# Mutating a minibinder against 15-cis-phytoene synthase

Target, 15-cis-phytoene synthase from Coptis chinensis: MSTATIVLELLVWPIKITNILRDVGEDALAGRVYLPQDELAAFGLSAKDIFAMKVSEKWKEFMKFQIERVRFYFSLAGEGAASFDLAFRLSIWTMLVSYQTVLGEIEDNNYDNLTKKSIWWEDQEASYAATSIH

Starting binder: MSKKTFEKEFEVNGEKSKLIATVEDSTPTIRLEVEDEFIELTLKRKKRRVELDLGGMTIIIKWNGKTLIVDLDGEEQILN

In silico complex, binder last:
């Protein structure tokens, strides 16, 4: 297994979690919760809290934990990419910056990713500007 | 009309690099140049935090709508 494959595999989980965090309100409206139940329970939460759309202090602490963990994995991937050729590094770094923007939207909304889903989709697409242009 | 800029040159893995942080008309732009290529990010929201680990340097960008903080391995630079 190449080290480039290892860097890409480090990204699978944090990208998946970031998408779940972005979509949690919309998923809940459809009757679905993709957040791990054991992790919710560790913060005194359950799927019931998500279906109730309540942005409690427990919910905010859970979001801070998830965001911190996702950022840690993104940091590992960026660091792991540092020894590769420039094209690979820039591709990885551009993707990491793009996903950091999603996490920032959650933080900007004071961790209300339950009731503000539609605003985020519109604003997120308008906010991305990390590009390689001479 | 106002423009404030911070630039720092550095080297990672023998490659010439430059970080350019600009706040122009209350809009921050972060540009990371490596050799003759670059990444550029414009922060369009009131609050943003971005963290990037380059393998020998960690860059943290914080924006609160008025103040841009650029942290390069623990050394903060502040743009108002």

All structures and binding effects described here are computed predictions, not measurements.

## V50R

V50, on the binder's fifth strand, rests against the target's V97. Its mutation to arginine is classed as strongly affinity-enhancing in the prediction, and the mutant becomes the current lead. R50 reaches along the target helix, over T101 and G104, to form salt bridges with E105 and D108. A long cationic side chain probably exploits an acidic patch that valine cannot.

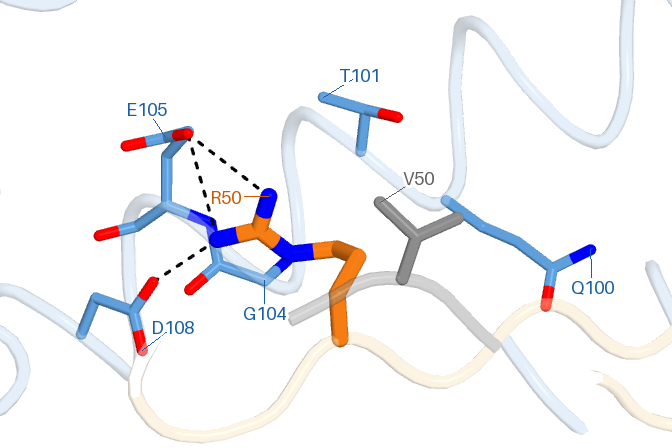
V50R with target Q100, T101, G104, E105 and D108; the old side chain is gray, the new one orange and the target blue. Here and below, any dashes link polar atoms that lie close in one sampled model; the discussion ignores those that don't recur across predictions.

## E15D+E51R

E15, on strand 2, pairs with the target's R89, while E51, on strand 5, only grazes the target's Q100. E15D+E51R is likely an improvement, and both mutations carry forward. D15 keeps the salt bridge, and R51 lies against target R71, with a hydrogen bond from its backbone. That contact may outweigh the repulsion between the arginines, although this mutant alone cannot apportion the gain.

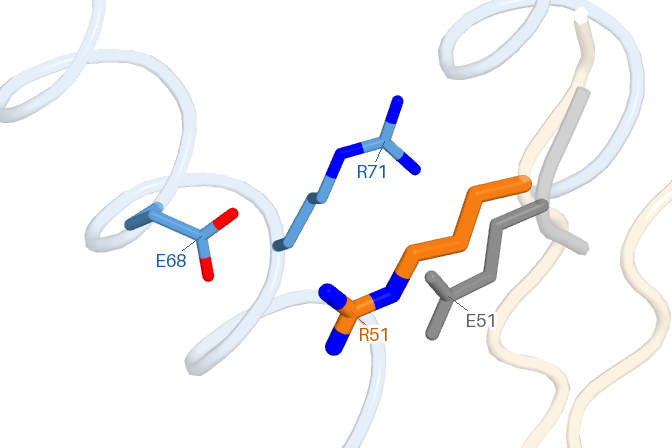
E51R beside target E68 and R71.

## K47I

K47 sits in a binder loop and just brushes the target's D108. Set against the current lead, K47I is indistinguishable in predicted binding and is not kept. Isoleucine makes equally little contact, which suggests a peripheral position.

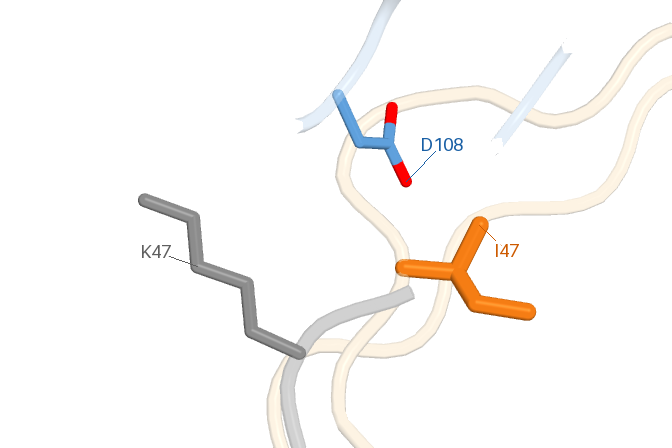
K47I near target D108.

## F6K+F38Y

F6, on strand 1, has no persistent target contact. F38, on strand 4, pairs its backbone with target A129 and touches A129 and T131. The prediction classes this mutant as affinity-enhancing, and it takes over as the current lead. K6 also stays clear of the target, whereas Y38 lies against target H134 and hydrogen-bonds to it. The added hydroxyl is a plausible explanation, but neither mutation is tested alone.

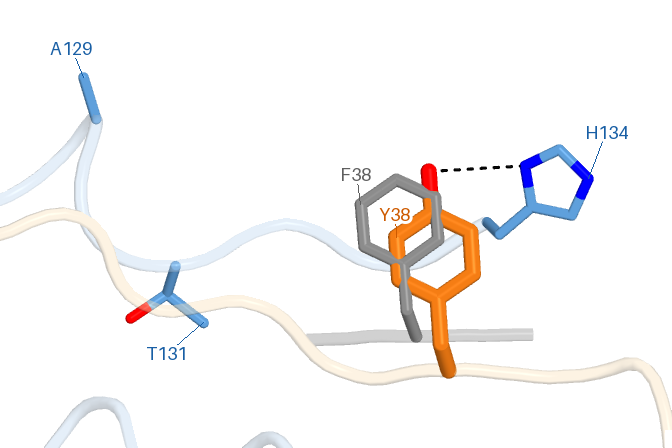
F38Y with target A129, T131 and H134.

## L32N+Y38F

L32, on strand 3, leans on the target's W93, and the binder's Y38 engages target H134. L32N+Y38F is likely a major setback and is dropped. N32 hardly reaches W93, and F38 settles on target A130. I suspect that a polar amide is a poor partner for the indole face, though losing the H134 hydrogen bond could also contribute.

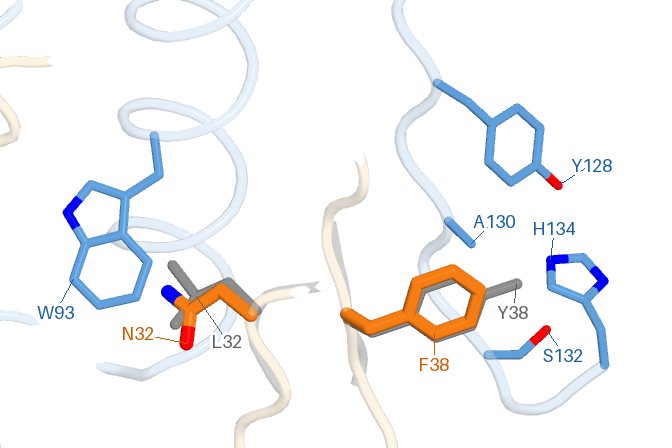
L32N+Y38F with target W93, A130 and H134.

## I39E

I39, on strand 4, nestles among the target's L90, W93, T94 and V97. Compared with the current lead, I39E has far inferior predicted binding, so isoleucine stays. The binder shifts, and glutamate retains only W93 and V97 from that set. The likely cost is burying a carboxylate against a largely nonpolar helix face.

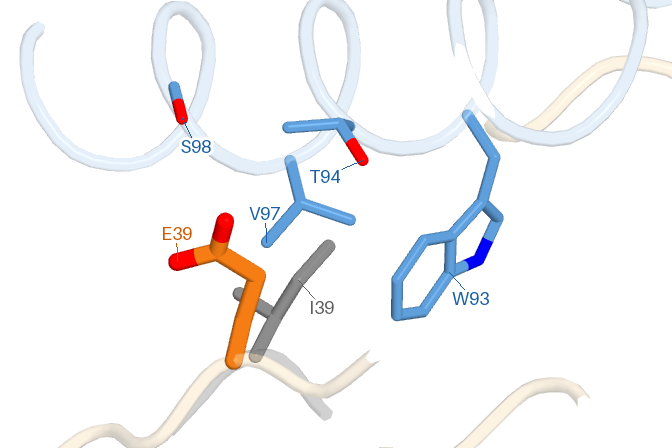
I39E against target W93, T94, V97 and S98.

## N13Y+K44I

Both positions lie in binder loops: N13 touches target S83 and hydrogen-bonds to its backbone, and K44 contacts target A126. This mutant is classed as affinity-reducing in the model and is set aside. Y13 moves onto target A82, R89 and W93, while I44 touches A126 and S127. The extra packing may not repay the lost hydrogen bond, but the two mutations cannot be separated.

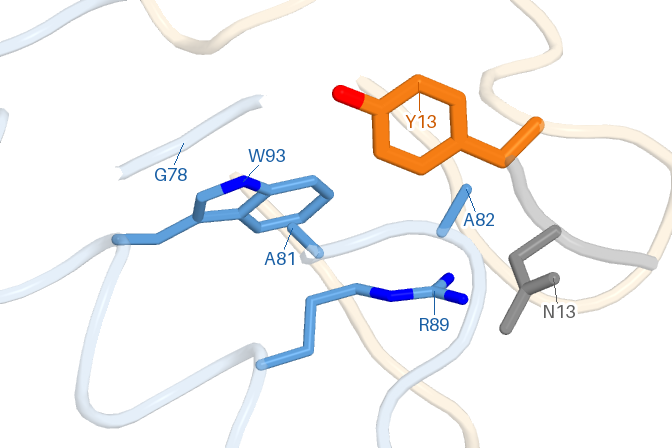
N13Y with target A82, R89 and W93.

## L54E

L54, in the loop after strand 5, packs against target W93 and L96, and its backbone hydrogen-bonds to W93. L54E is likely a severe setback and is not kept. The mutant cannot be placed reliably on the target, so its contacts are unknown. Presumably glutamate cannot reproduce leucine's close, nonpolar fit.

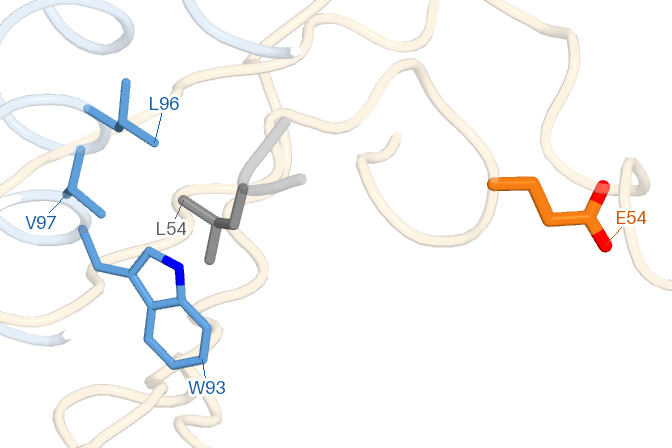
L54E laid onto the earlier design's pose, with target W93, L96 and V97.

## D53E

D53, on strand 5, hydrogen-bonds through its backbone to the target's Q100. The predicted binding of D53E is about level with that of the current lead, which stands. E53 keeps the bond and reaches target R71 and S75, while the binder's V34 and L54 lose some packing. The charge is conserved, and these small changes may cancel.

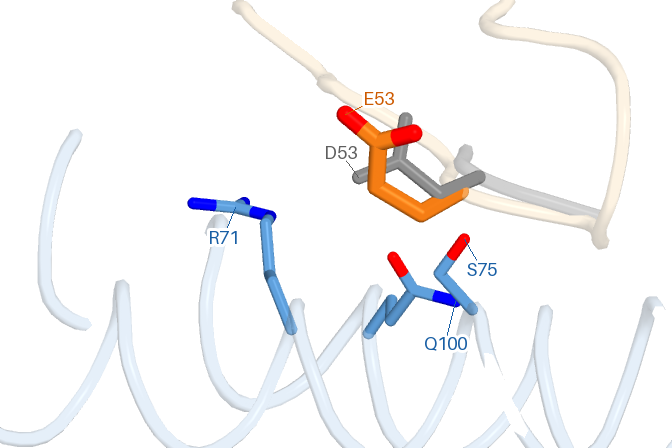
D53E with target R71, S75 and Q100.

## D15E

D15 forms a salt bridge with the target's R89, and this mutation restores the starting glutamate. The computed classification is affinity-neutral, so aspartate remains. E15 makes the same bridge. Either acid seems to serve, which points to E51R as the likelier source of the gain in E15D+E51R.

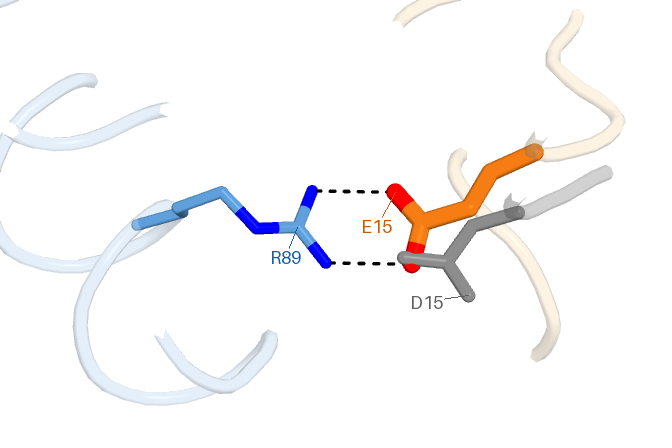
D15E opposite target R89.

## L54Y

Here tyrosine replaces the binder leucine that rests on target W93 and L96. L54Y is likely a large setback and is discarded. No dependable binding arrangement emerges, so I can only infer that the bulky, polar-tipped ring fits poorly where leucine sits.

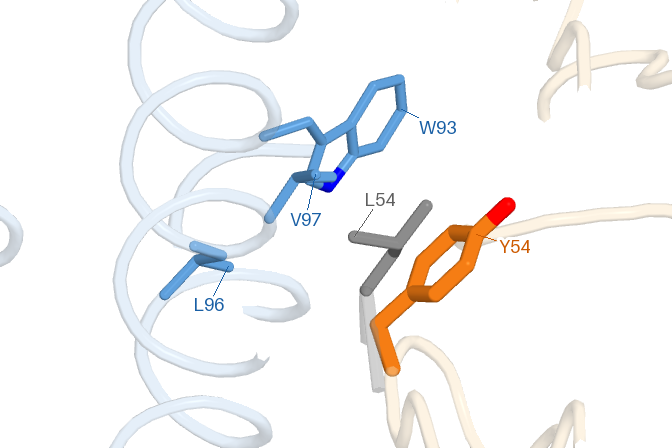
L54Y near target W93, L96 and V97.

## R48T+R50K

On strand 5, R48 bridges to target E105 and D123, and R50 to target E105 and D108. Next to the current lead, this mutant is indistinguishable in modelled binding, and both arginines stay. T48 hydrogen-bonds to D108, while K50 preserves the salt bridges of R50. Lysine appears adequate at position 50, and the charge at 48 looks dispensable in this combination.

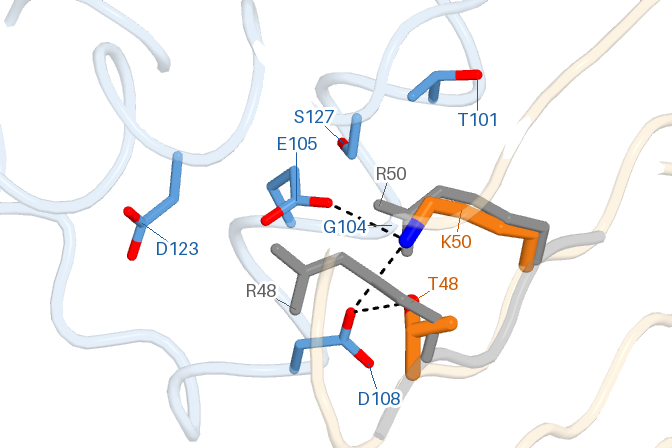
R48T+R50K with target T101, G104, E105, D108 and D123.

## D53N

This mutation neutralizes the binder's D53, whose backbone bonds to target Q100. The prediction puts it in the affinity-reducing class, and it is dropped. N53 holds that bond and touches target S75, so the local contacts do not explain the loss. A negative charge may be useful near target R71, though no salt bridge is seen.

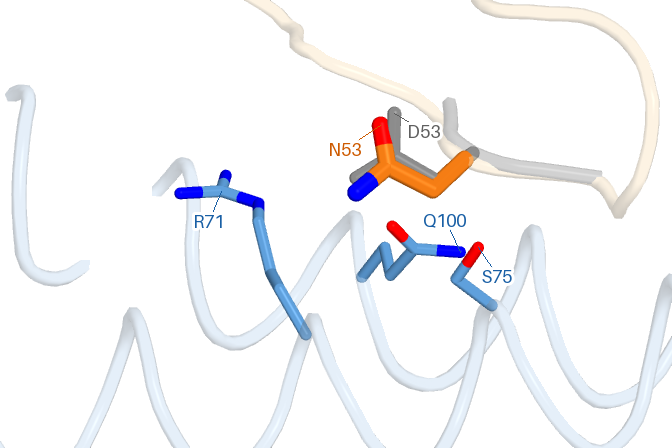
D53N with target R71, S75 and Q100.

## E37Y+D53Y

E37, on strand 4, lies against target L90, and D53 has its backbone bond to target Q100. E37Y+D53Y is likely a setback and goes no further. Y37 adds contact with target L86, and Y53 with R71 and S75, but the binder's V12 and N13 lose contacts. Removing the acid at 53 may again matter, although E37Y could share the blame.

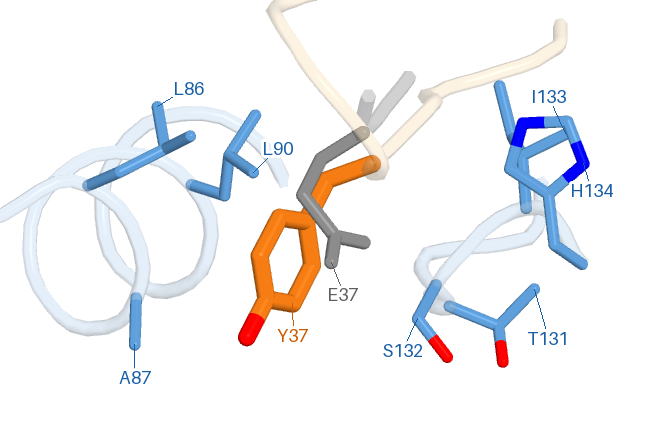
E37Y with target L86, A87, L90 and T131 through H134.

## L52I

L52, on strand 5, contacts the target's V97. Set against the current lead, L52I is superior in predicted binding and replaces it. I52 touches both V97 and Q100. Nearby, the binder's L41 gains packing with target E125 and A126, and the binder's T42 pairs its backbone with E125. Beta-branched residues suit strands, so isoleucine may help seat the sheet.

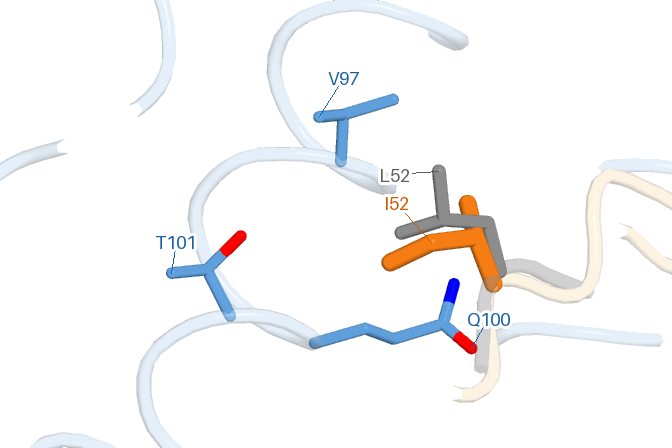
L52I against target V97, Q100 and T101.

## L54F

In the current lead, L54 still sits on target W93 and L96. Its mutation to phenylalanine is classed as strongly affinity-reducing in the model, so leucine stays. F54 keeps W93 but loses L96. Taken with glutamate and tyrosine, this suggests that the site needs leucine's size and shape, and that hydrophobicity alone is not enough.

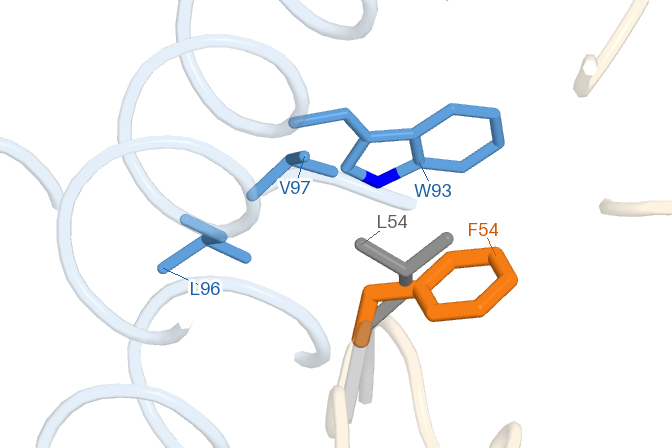
L54F with target W93, L96 and V97.

## G56A

G56, in a binder loop, only skims the target's E79. G56A is likely a wash and is not adopted. Alanine makes similarly faint contact with target A82, probably too little to matter.

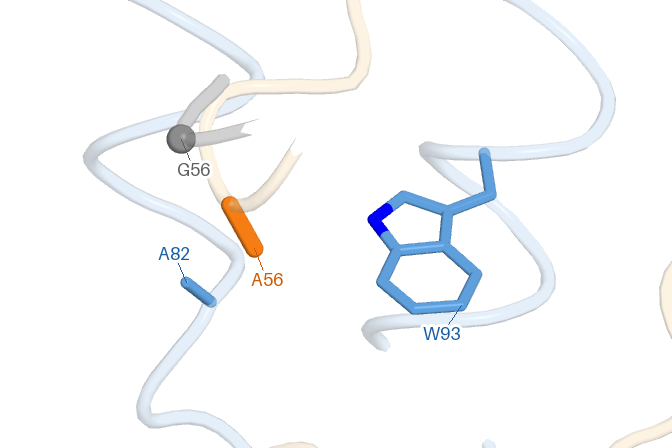
G56A near target A82 and W93.

## The final design and what the target favors

The best design carries F6K+E15D+F38Y+V50R+E51R+L52I. Its predicted binding is far better than that of the starting binder, and its interface is modelled with confidence.

Final binder: MSKKTKEKEFEVNGDKSKLIATVEDSTPTIRLEVEDEYIELTLKRKKRRRRIDLGGMTIIIKWNGKTLIVDLDGEEQILN

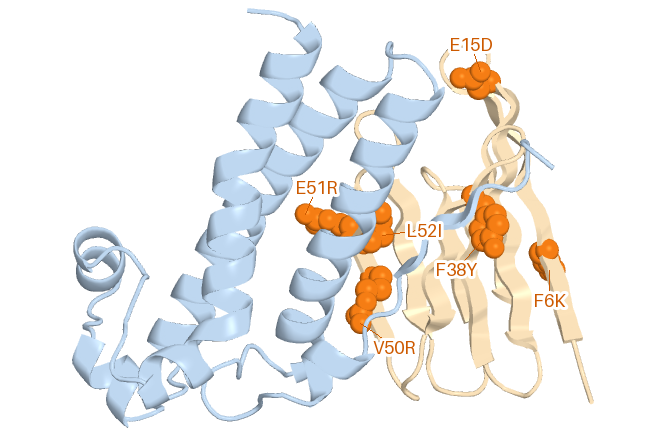
The final complex, with the target pale blue, the binder pale orange and side chains that differ from the start as orange spheres.

The predictions favor a nonpolar center over the target's L86, L90, W93, L96 and V97, supplied by the binder's L32, V34, I39, I52 and L54. Shape appears to count: isoleucine beats leucine at 52, while leucine beats everything tried at 54. Avoid acids at 39 and 54, aromatic rings at 54, and probably a polar residue at 32.

Around that center, the predictions mostly favor complementary charge. Binder position 50 wants a long cation, arginine or probably lysine, facing target E105 and D108. Either acid serves at binder position 15, opposite target R89, and an acid is preferred at 53. The binder's R51 is an exception, accepted beside target R71 despite the like charge.

In the final model, the binder's strand 4 also pairs with a target strand, linking the backbones of Y38, E40 and T42 to target A129, S127 and E125. That edge looks worth preserving, while the substitutions tried at binder loop positions 47 and 56 make little predicted difference. Bulk alone is not favored: the mutants carrying tyrosine at 13, 37 or 53 gain local contacts yet are predicted to bind less well.